Side-chain substitutions in a minibinder against heroin esterase

The starting design is a largely helical minibinder of 77 residues, and it has no well-defined seat on its target, heroin esterase: the prediction cannot place it reliably. Every structure here, and every rise or fall in binding, comes from computation and has not been checked by experiment.

The target sequence: MIDRLRSLPGFHPDLRWTALLAPRRTVTPRSLRVLRTLTRAIRGRDPDVYVLEPGVAVRWFRPSSARADERTPALLWIHGGGYVFGRAAQDDALCRRFAEELGITVASVEYRLAPEHAYPVPVEDCDRIYEWLTRRPDVDTSRLAIGGASAGGGLAAALAFRIRGREIPTPAFQLLVYPMLDDRTDSGPRHTRMWDATSNRFGWESYLGAADRDEAVPARRDDLGDLPPAWIGVGSHDLFFAENRAYADRLSSAGVPCGFHIVDGAFHGFDSVASRTRVAQGFFDEQCAVLAGALGVRHSRGVFGDA

The starting binder: MRRFRPTPDTSPAAVYRFIRENRHDLEALLEALDWALDQEEFAIFLAAQDALAKIRDAHLAEEERRRERGRGGERER

Backbone model:
Amino acid sequence: MIDRLRSLPGFHPDLRWTALLAPRRTVTPRSLRVLRTLTRAIRGRDPDVYVLEPGVAVRWFRPSSARADERTPALLWIHGGGYVFGRAAQDDALCRRFAEELGITVASVEYRLAPEHAYPVPVEDCDRIYEWLTRRPDVDTSRLAIGGASAGGGLAAALAFRIRGREIPTPAFQLLVYPMLDDRTDSGPRHTRMWDATSNRFGWESYLGAADRDEAVPARRDDLGDLPPAWIGVGSHDLFFAENRAYADRLSSAGVPCGFHIVDGAFHGFDSVASRTRVAQGFFDEQCAVLAGALGVRHSRGVFGDA
Amino acid sequence: MRRFRPTPDTSPAAVYRFIRENRHDLEALLEALDWALDQEEFAIFLAAQDALAKIRDAHLAEEERRRERGRGGERER
């Protein structure tokens, strides 16, 4: 009997065929080279690119509605890939949609990957790009957000700790999309897809190396006060569901406002692998709604998206 | 014909033949997909996934034709 078939009624109706075909895990030590080769082949959507150092770059998305001299709000966006694979270019279409539909600038981070560049390198790369962003003459630094998906969400959360208490503009908001927050997670809901305990152990071990886990891992931090308001979105069939709920509760308990949005029957990365579904579009619209509120802009939905 | 079921000792070449021989059998292809994940055989995983995607595409095309027949016969407000 095939467990995949028995699991389908629990998934969101829009996602059932995708859940049938999707792998339970994406990365292992054996598959990493292949995944990296595939992600290197991803073509960008031709944004401006600012290279800070080899392997550290910003893909820059200005809204077409902005005047040349306009200071726009901005989002620092950090891509996923379990700390061990992925490129900023994989999210170009998403970043363009945020920019155009919200009238904001998006700075998409290219950071160095584990295990070759273990903690703190990836979060330091994000930090340098955040500092670079705060110096842009065409950005309103009083209206900044940081955010990301999966490991990129984990890096955004870690970055918030690094910014806190410094003499630089602080972000107004954290947009945390099914963030990878807790290296101790070893089980999740029944019938997960795309990211399981095996991939999670590999990603965390590669990223952490010999690091002090109490410093490096957001969910292990005890000092959650004075962080920016946050929103966390996660599927009920995501390995990260319980750790995301716990982090949202801890933020709220520390006096940090945190929205917590559950997508019933969704698995990890559903909005990427099934991007044309209504459930994926609705999830994007929720992200736009919370960003619009946090950055003082309005959401103007594009006509039938881009091609 | 009796269904072959891949085991940890089954060669990747034998699983690849199994996929080709069972390209219209949903349960057989899902067994091959799970085998490929468990054995970390990425090429076999892609082959099983491709065959499954063809079954999905045929199903979605039939669903669309059924909806067009239904809409043509119904008045909706």

Each step makes one or more substitutions in the current lead, the best binder so far, which at the outset is the starting design.

Step 1 puts F42H and R56E into the binder's third helix, and computed binding goes down. A hydrophobic ring becomes a smaller, polar one, and a positive charge becomes negative. Neither version has a dependable pose, so contacts cannot explain the difference. The starting design stays.

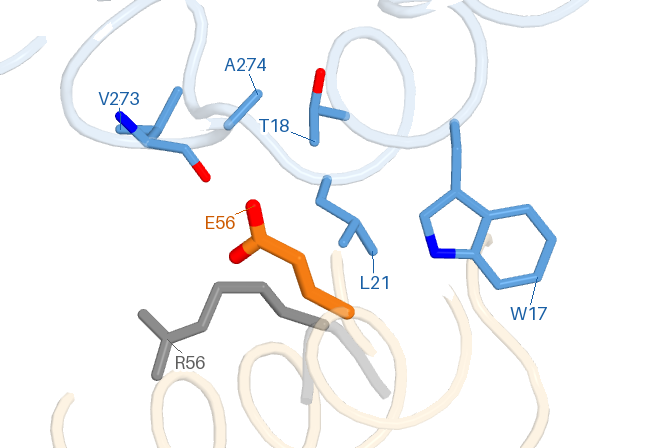
R56E near target W17, T18 and L21, with the old binder laid onto the new pose; the old side chain is gray, the new one orange and the target's residues blue. Each close-up shows one of several predicted models, with close polar atoms joined by dashes; the discussion ignores those that don't recur across predictions.

Step 2 pairs E40L, in the loop between the second and third helices, with L60H in the third helix. It comes out behind in the prediction. The loop trades a carboxylate for a hydrocarbon, while the helix gains a polar ring. With the placement still uncertain, no particular contact can be blamed, and neither substitution is kept.

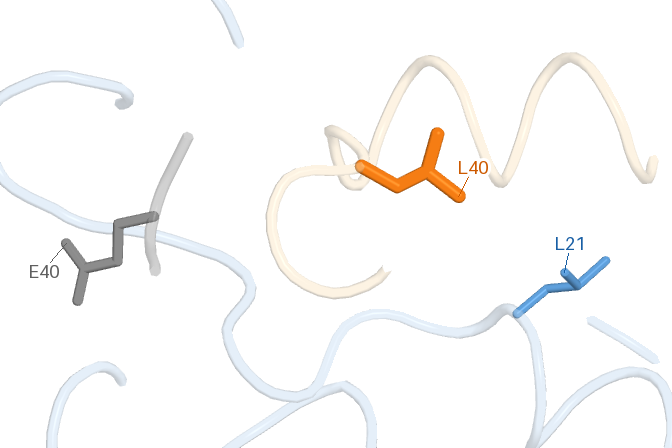
The binder's E40L substitution, shown with target L21.

With L52F and H59S, both in the third helix, step 3 lowers computed binding. One side chain grows into an aromatic ring and the other shrinks to a small alcohol. There is no trustworthy interface in which to read their effects, and the starting design remains the current lead.

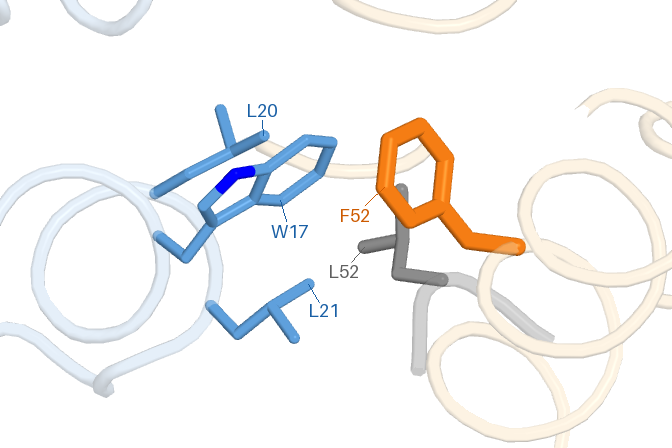
L52F on the binder, with target W17, L20 and L21.

Step 4 makes L37W in the second helix and R71G in the C-terminal tail, and computed binding goes up sharply. The binder now has a defined pose. Its W37 lies against P23, R25 and T26 in a target loop and hydrogen-bonds to the backbone of R25, whereas G71 makes no lasting contact. Tryptophan offers a broad face and a ring NH that leucine lacks, which plausibly helps it settle on that loop, although the substitutions are not tested separately. Both go into the current lead.

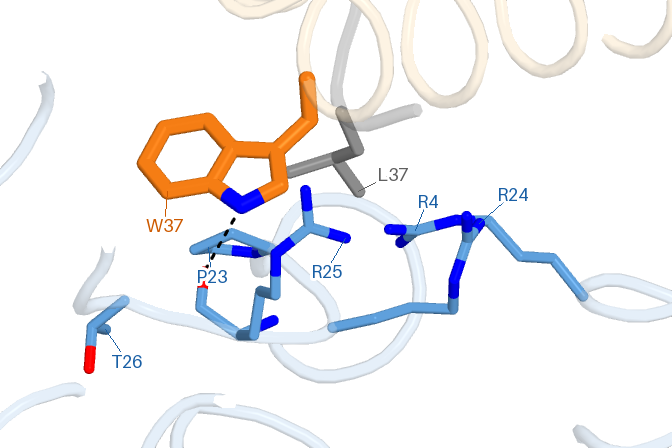
L37W beside target R4 and the stretch from P23 to T26.

Step 5 is L30D alone, in the second helix, and it falls far behind in the prediction. Binder L30 nestles among target I2, R4, L5 and L20; with aspartate there, the binder can no longer be placed reliably. The likely reason is the cost of stripping water from a carboxylate in a mostly hydrophobic patch, which the nearby arginine apparently cannot repay. L30 stays.

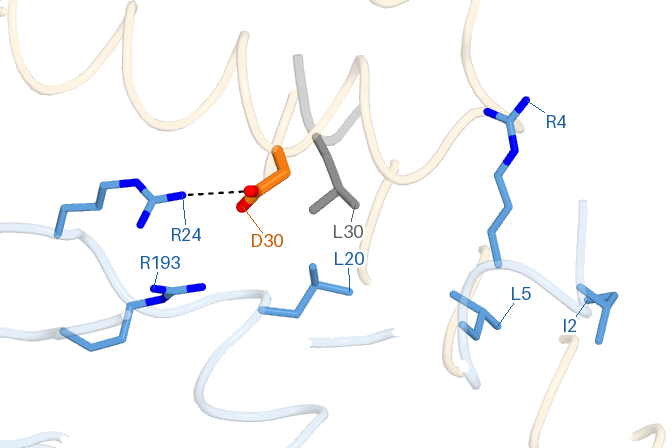
L30D with target residues including I2, R4, L5 and L20.

In step 6, L26G, a turn earlier on the same helix, sends computed binding down steeply. The leucine's contact with target L5 disappears, and further away binder Q49 loses its packing against target L21. Glycine both removes the side chain and favors a helix poorly, so the damage may combine lost hydrophobic surface with a looser helix. The leucine is retained.

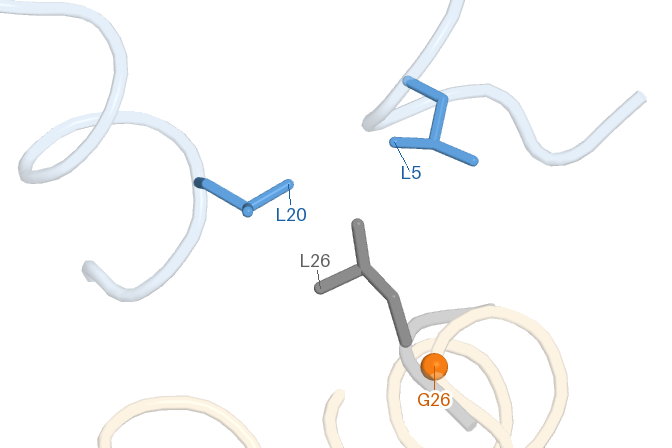
The binder's L26G substitution, with target L5 and L20.

Step 7 tries Q39S at the end of the second helix, and computed binding is essentially unchanged. The glutamine only grazes target R30, and the serine has no persistent partner, so this side chain seems to contribute little. The current lead keeps Q39.

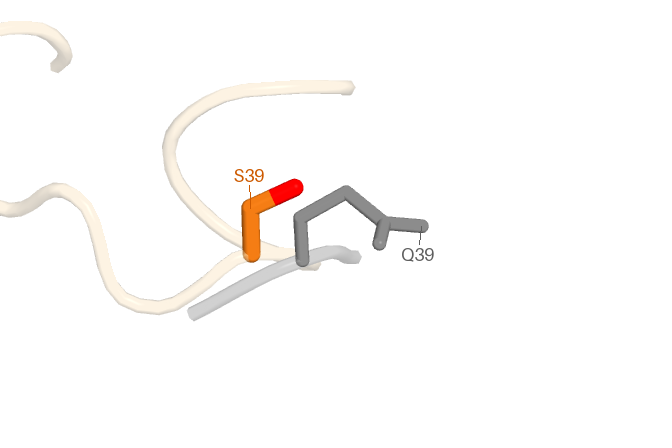
Q39S on the binder, with no target residue close enough to be drawn.

Step 8 combines L33F in the second helix with F42M in the third, and the pair comes out behind in the prediction. F33 keeps the leucine's contact with target L21 and adds A22. However, F42 had rested against target R30, S31 and V34, and methionine merely brushes V34 and L38. Binder D34 also loses its packing against target R4 and R24, as does binder Q49 against L21. Either the missing ring at 42 or the added bulk at 33 could be responsible, and both substitutions are dropped.

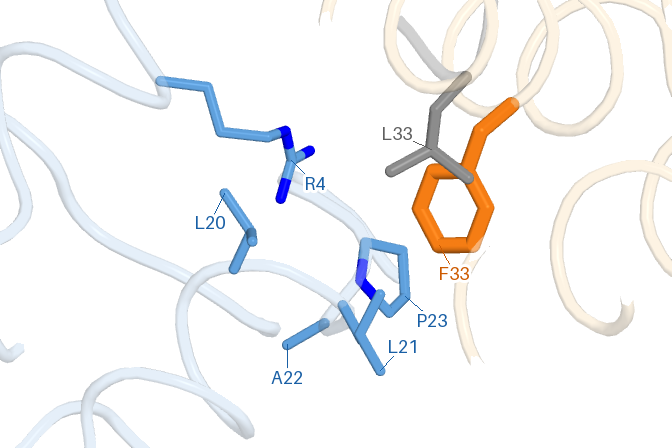
L33F alongside target R4, L20, L21, A22 and P23.

Step 9 brings E27M and W37R into the second helix and F45W into the third. Computed binding drops a long way. In the current lead, E27 touches target L5, W37 covers the target's P23 loop, and F45 also meets P23; the variant has no reliable pose. An arginine at 37 could be repelled by target R24 and R25, and a tryptophan at 45 could crowd the proline, but the effects cannot be separated. None is carried forward.

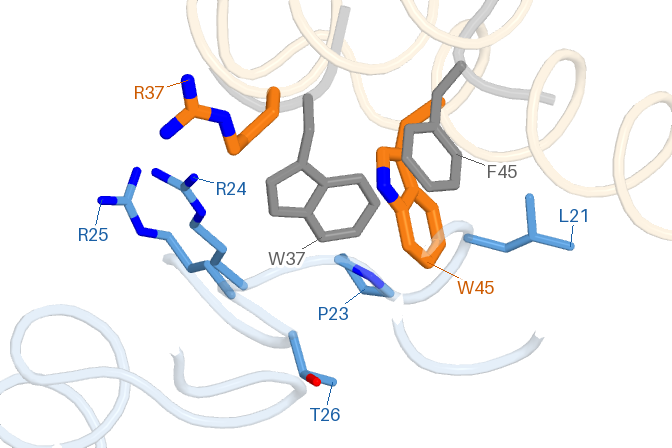
W37R and F45W, with target L21 and P23 through T26.

For step 10, L33Y, D34Q and E40Y together leave the design far behind in the prediction. Before the change, binder L33 lies against target L21, binder D34 forms salt bridges with target R4 and R24, and the binder's loop residue E40 hydrogen-bonds to target T28 and pairs with R30. Afterwards the pose is uncertain. Removing acids that face arginines is a plausible cause, though the larger, more polar tyrosine at 33 may also hurt. The current lead is unchanged.

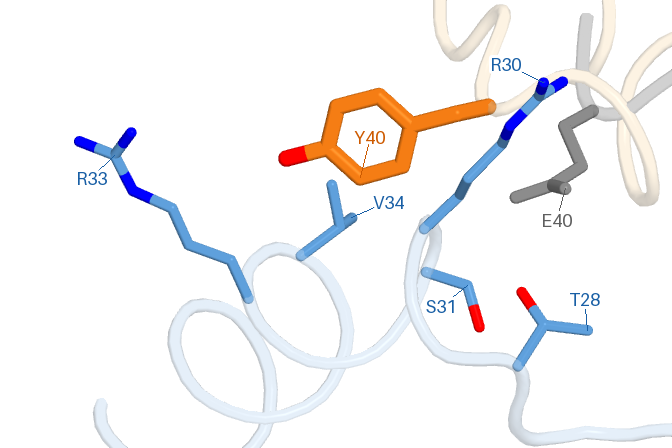
E40Y with target T28, R30, S31, R33 and V34.

Step 11 makes the single substitution W37D, and computed binding goes up. Aspartate gives up the tryptophan's packing against target R25 and T26 but still meets P23. It now forms salt bridges with target R4 and R24 and a hydrogen bond to the backbone of R24, while its own backbone bonds to R25. For this arginine-rich loop, complementary charge appears to be worth more than a large ring.

The neighbors adjust too. Binder L33 reaches target R4, binder E40 settles against target T28, and the backbone of binder Q39 bonds to target R30. In exchange, binder D34 and F42 lose their packing against target R24 and S31 respectively, and binder D38 loses a salt bridge to target R25. D37 enters the current lead.

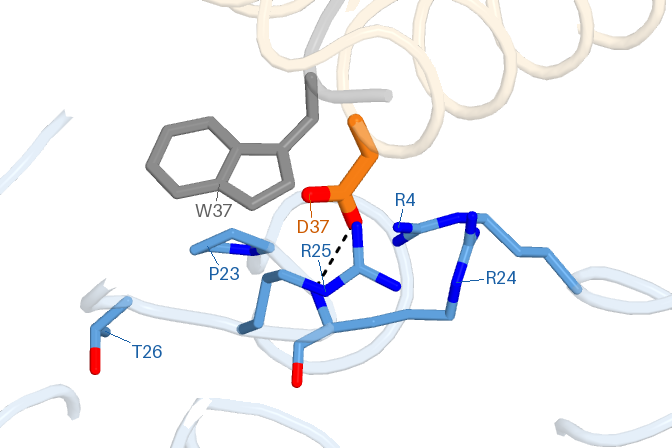
W37D beside target R4, P23, R24, R25 and T26.

Step 12, with P6L in the N-terminal loop and A53S in the third helix, comes out about level in the prediction. Position 6 has no stable contact as either residue, and position 53 only skims target L21 with or without the hydroxyl. Neither substitution is taken up.

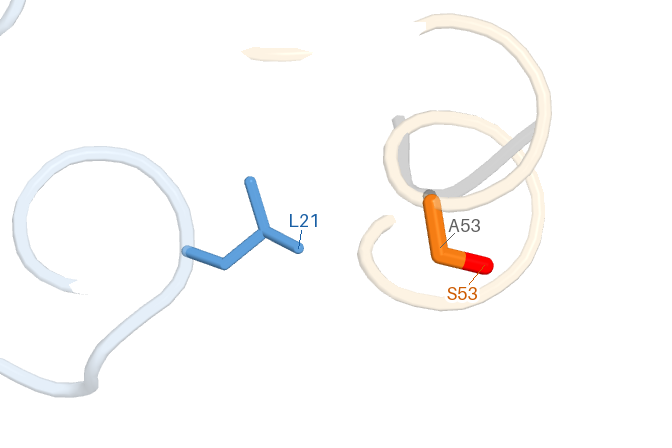
The binder's A53S substitution next to target L21.

Step 13 introduces E31L and D37E in the second helix and D50A in the third, and it comes out ahead in the prediction. L31 touches target I2 as the glutamate did, but is a better chemical match for that hydrophobic side chain. E37 keeps the salt bridges to target R4 and R24 and, being a methylene longer, hydrogen-bonds to the backbones of both R24 and R25. Position 50 has no regular contact before or after.

Nearby, binder L30 gains packing against target R4 while binder L33 and D34 lose theirs. The D34 backbone gains a hydrogen bond to target R24, and the one from binder Q39 to target R30 goes. Longer reach at 37 and a nonpolar side chain at 31 are both reasonable explanations, but no substitution is isolated. All three join the current lead.

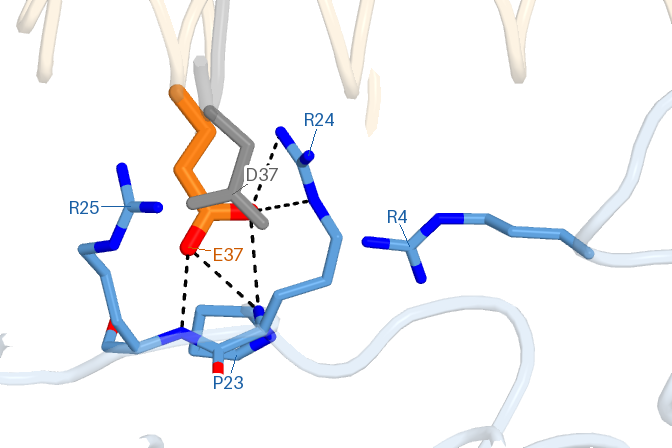
D37E with target R4, P23, R24 and R25.

In step 14, A53N and H59F in the third helix bring computed binding down. Position 53 still barely reaches target L21, and phenylalanine lies against target W17 as histidine did. The contacts do not explain the loss, and A53 and H59 stay.

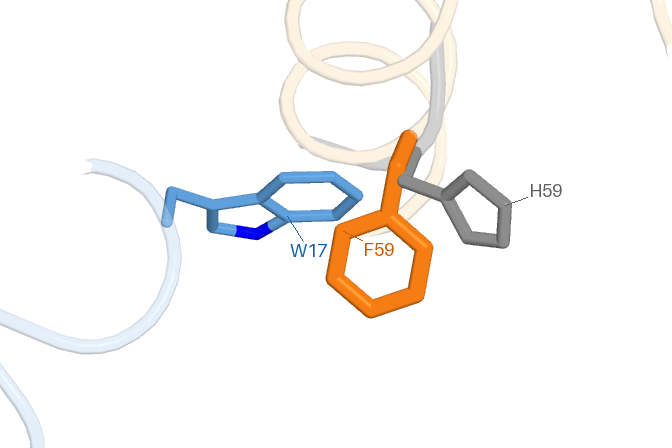
H59F on the binder, with target W17.

Step 15 tests L26F with F45I, and the variant trails by a wide margin in the prediction. L26 in the current lead only grazes target L5 and W17, and F26 makes fuller contact with L5. I45, however, loses the phenylalanine's contact with target P23, and binder Q49 no longer packs against target L21. New contacts from binder L33 to target R4 and from the binder's Q39 backbone to target R30 do not compensate. Aromatic rings stack well on proline, so losing F45 may be costly, though the bulkier F26 could also shift the binder. Both are discarded.

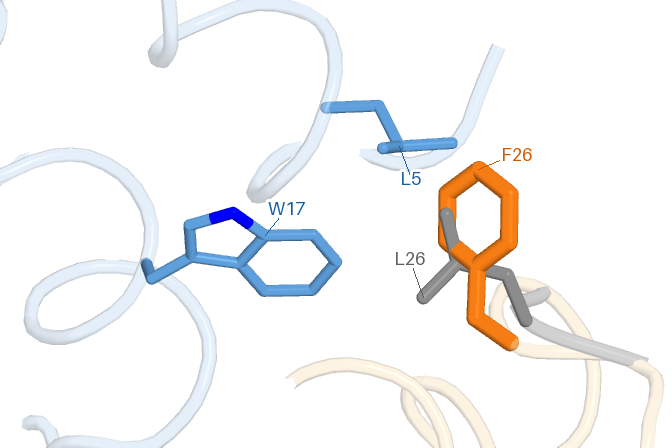
L26F shown with target L5 and W17.

Step 16 changes loop positions through E41R, G71H and R75E, and computed binding holds roughly steady. None of these residues engages the target consistently in either form, which probably explains why even charge reversals pass with little effect. The current lead stands.

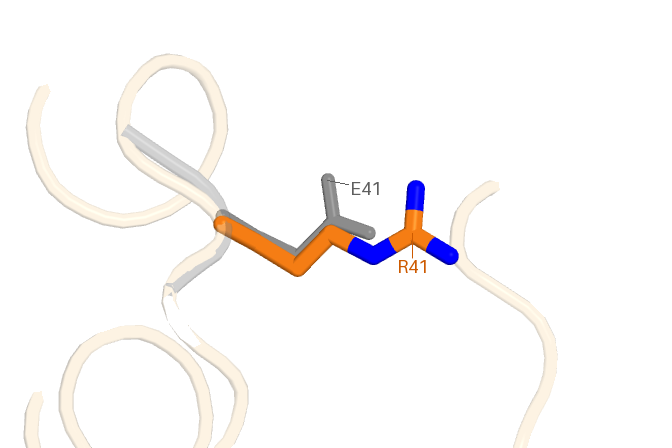
E41R on the binder, with no target residue near enough to show.

Step 17 places F42W, Q49M and I55K in the third helix, and computed binding goes down. The ring at 42 moves its contact from target V34 to S31. M49 still lies against target L21 but cannot make the glutamine's hydrogen bond to that residue's backbone, and position 55 stays at the fringe of target W17. The lost hydrogen bond and the lost valine contact are both candidate causes, and none of the substitutions is kept.

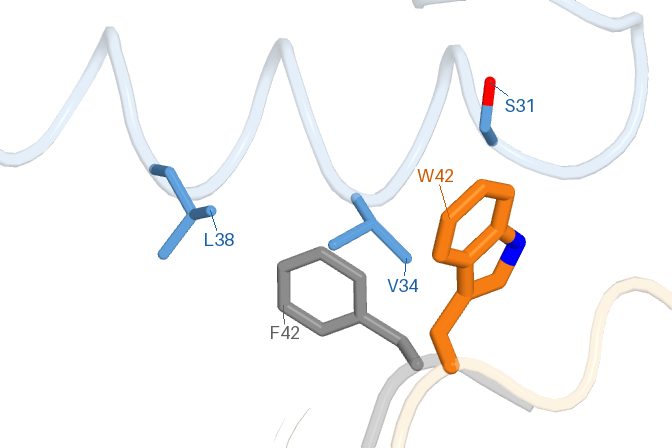
F42W with target S31, V34 and L38.

The best design overall is the one from step 13, which differs from the start by E31L, L37E, D50A and R71G. It comes out far ahead of the starting design in the prediction, and its interface is modelled with confidence.

Its sequence: MRRFRPTPDTSPAAVYRFIRENRHDLEALLLALDWAEDQEEFAIFLAAQAALAKIRDAHLAEEERRRERGGGGERER

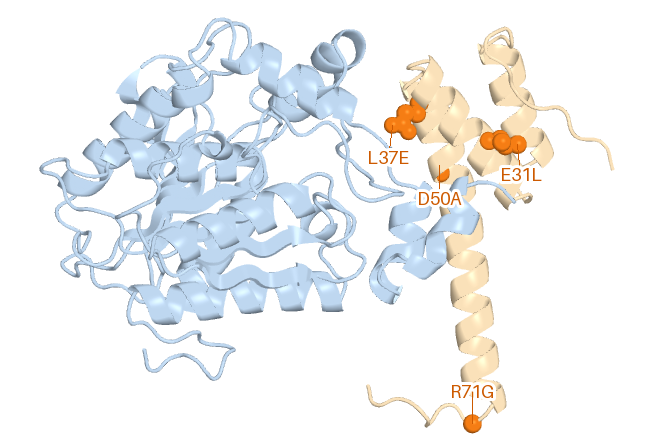
The whole final complex, with the target pale blue, the binder pale orange and the side chains that differ from the start as orange spheres.

What the predictions favor against this target is a cluster of acids beside a hydrophobic strip. The binder's D34, E37 and D38 gather around target R24, with D34 and E37 also pairing with R4, while binder E40 meets target T28 and R30. Position 37 gives the clearest lesson: an acid that can also hydrogen-bond to the target loop's backbone is preferred to tryptophan. Facing the target's I2, L5 and L20, the favored binder has leucines at 26, 30 and 31, with direct evidence for the first two.

Around that core, the best design sets L33 and L52 against target L21, the Q49 amide against that residue's backbone, F45 on target P23, F42 on target V34, and R56 and H59 along target W17. These preferences are less certain, because those positions change only in combination. The predictions argue against a carboxylate at 30 or glycine at 26 and, more tentatively, against a positive charge at 37, removing the acids at 34 and 40, or replacing the phenylalanines at 42 and 45. Binder positions with little or no contact, such as 6, 39, 41 and 75, appear tolerant but offer no predicted gain in the forms tried.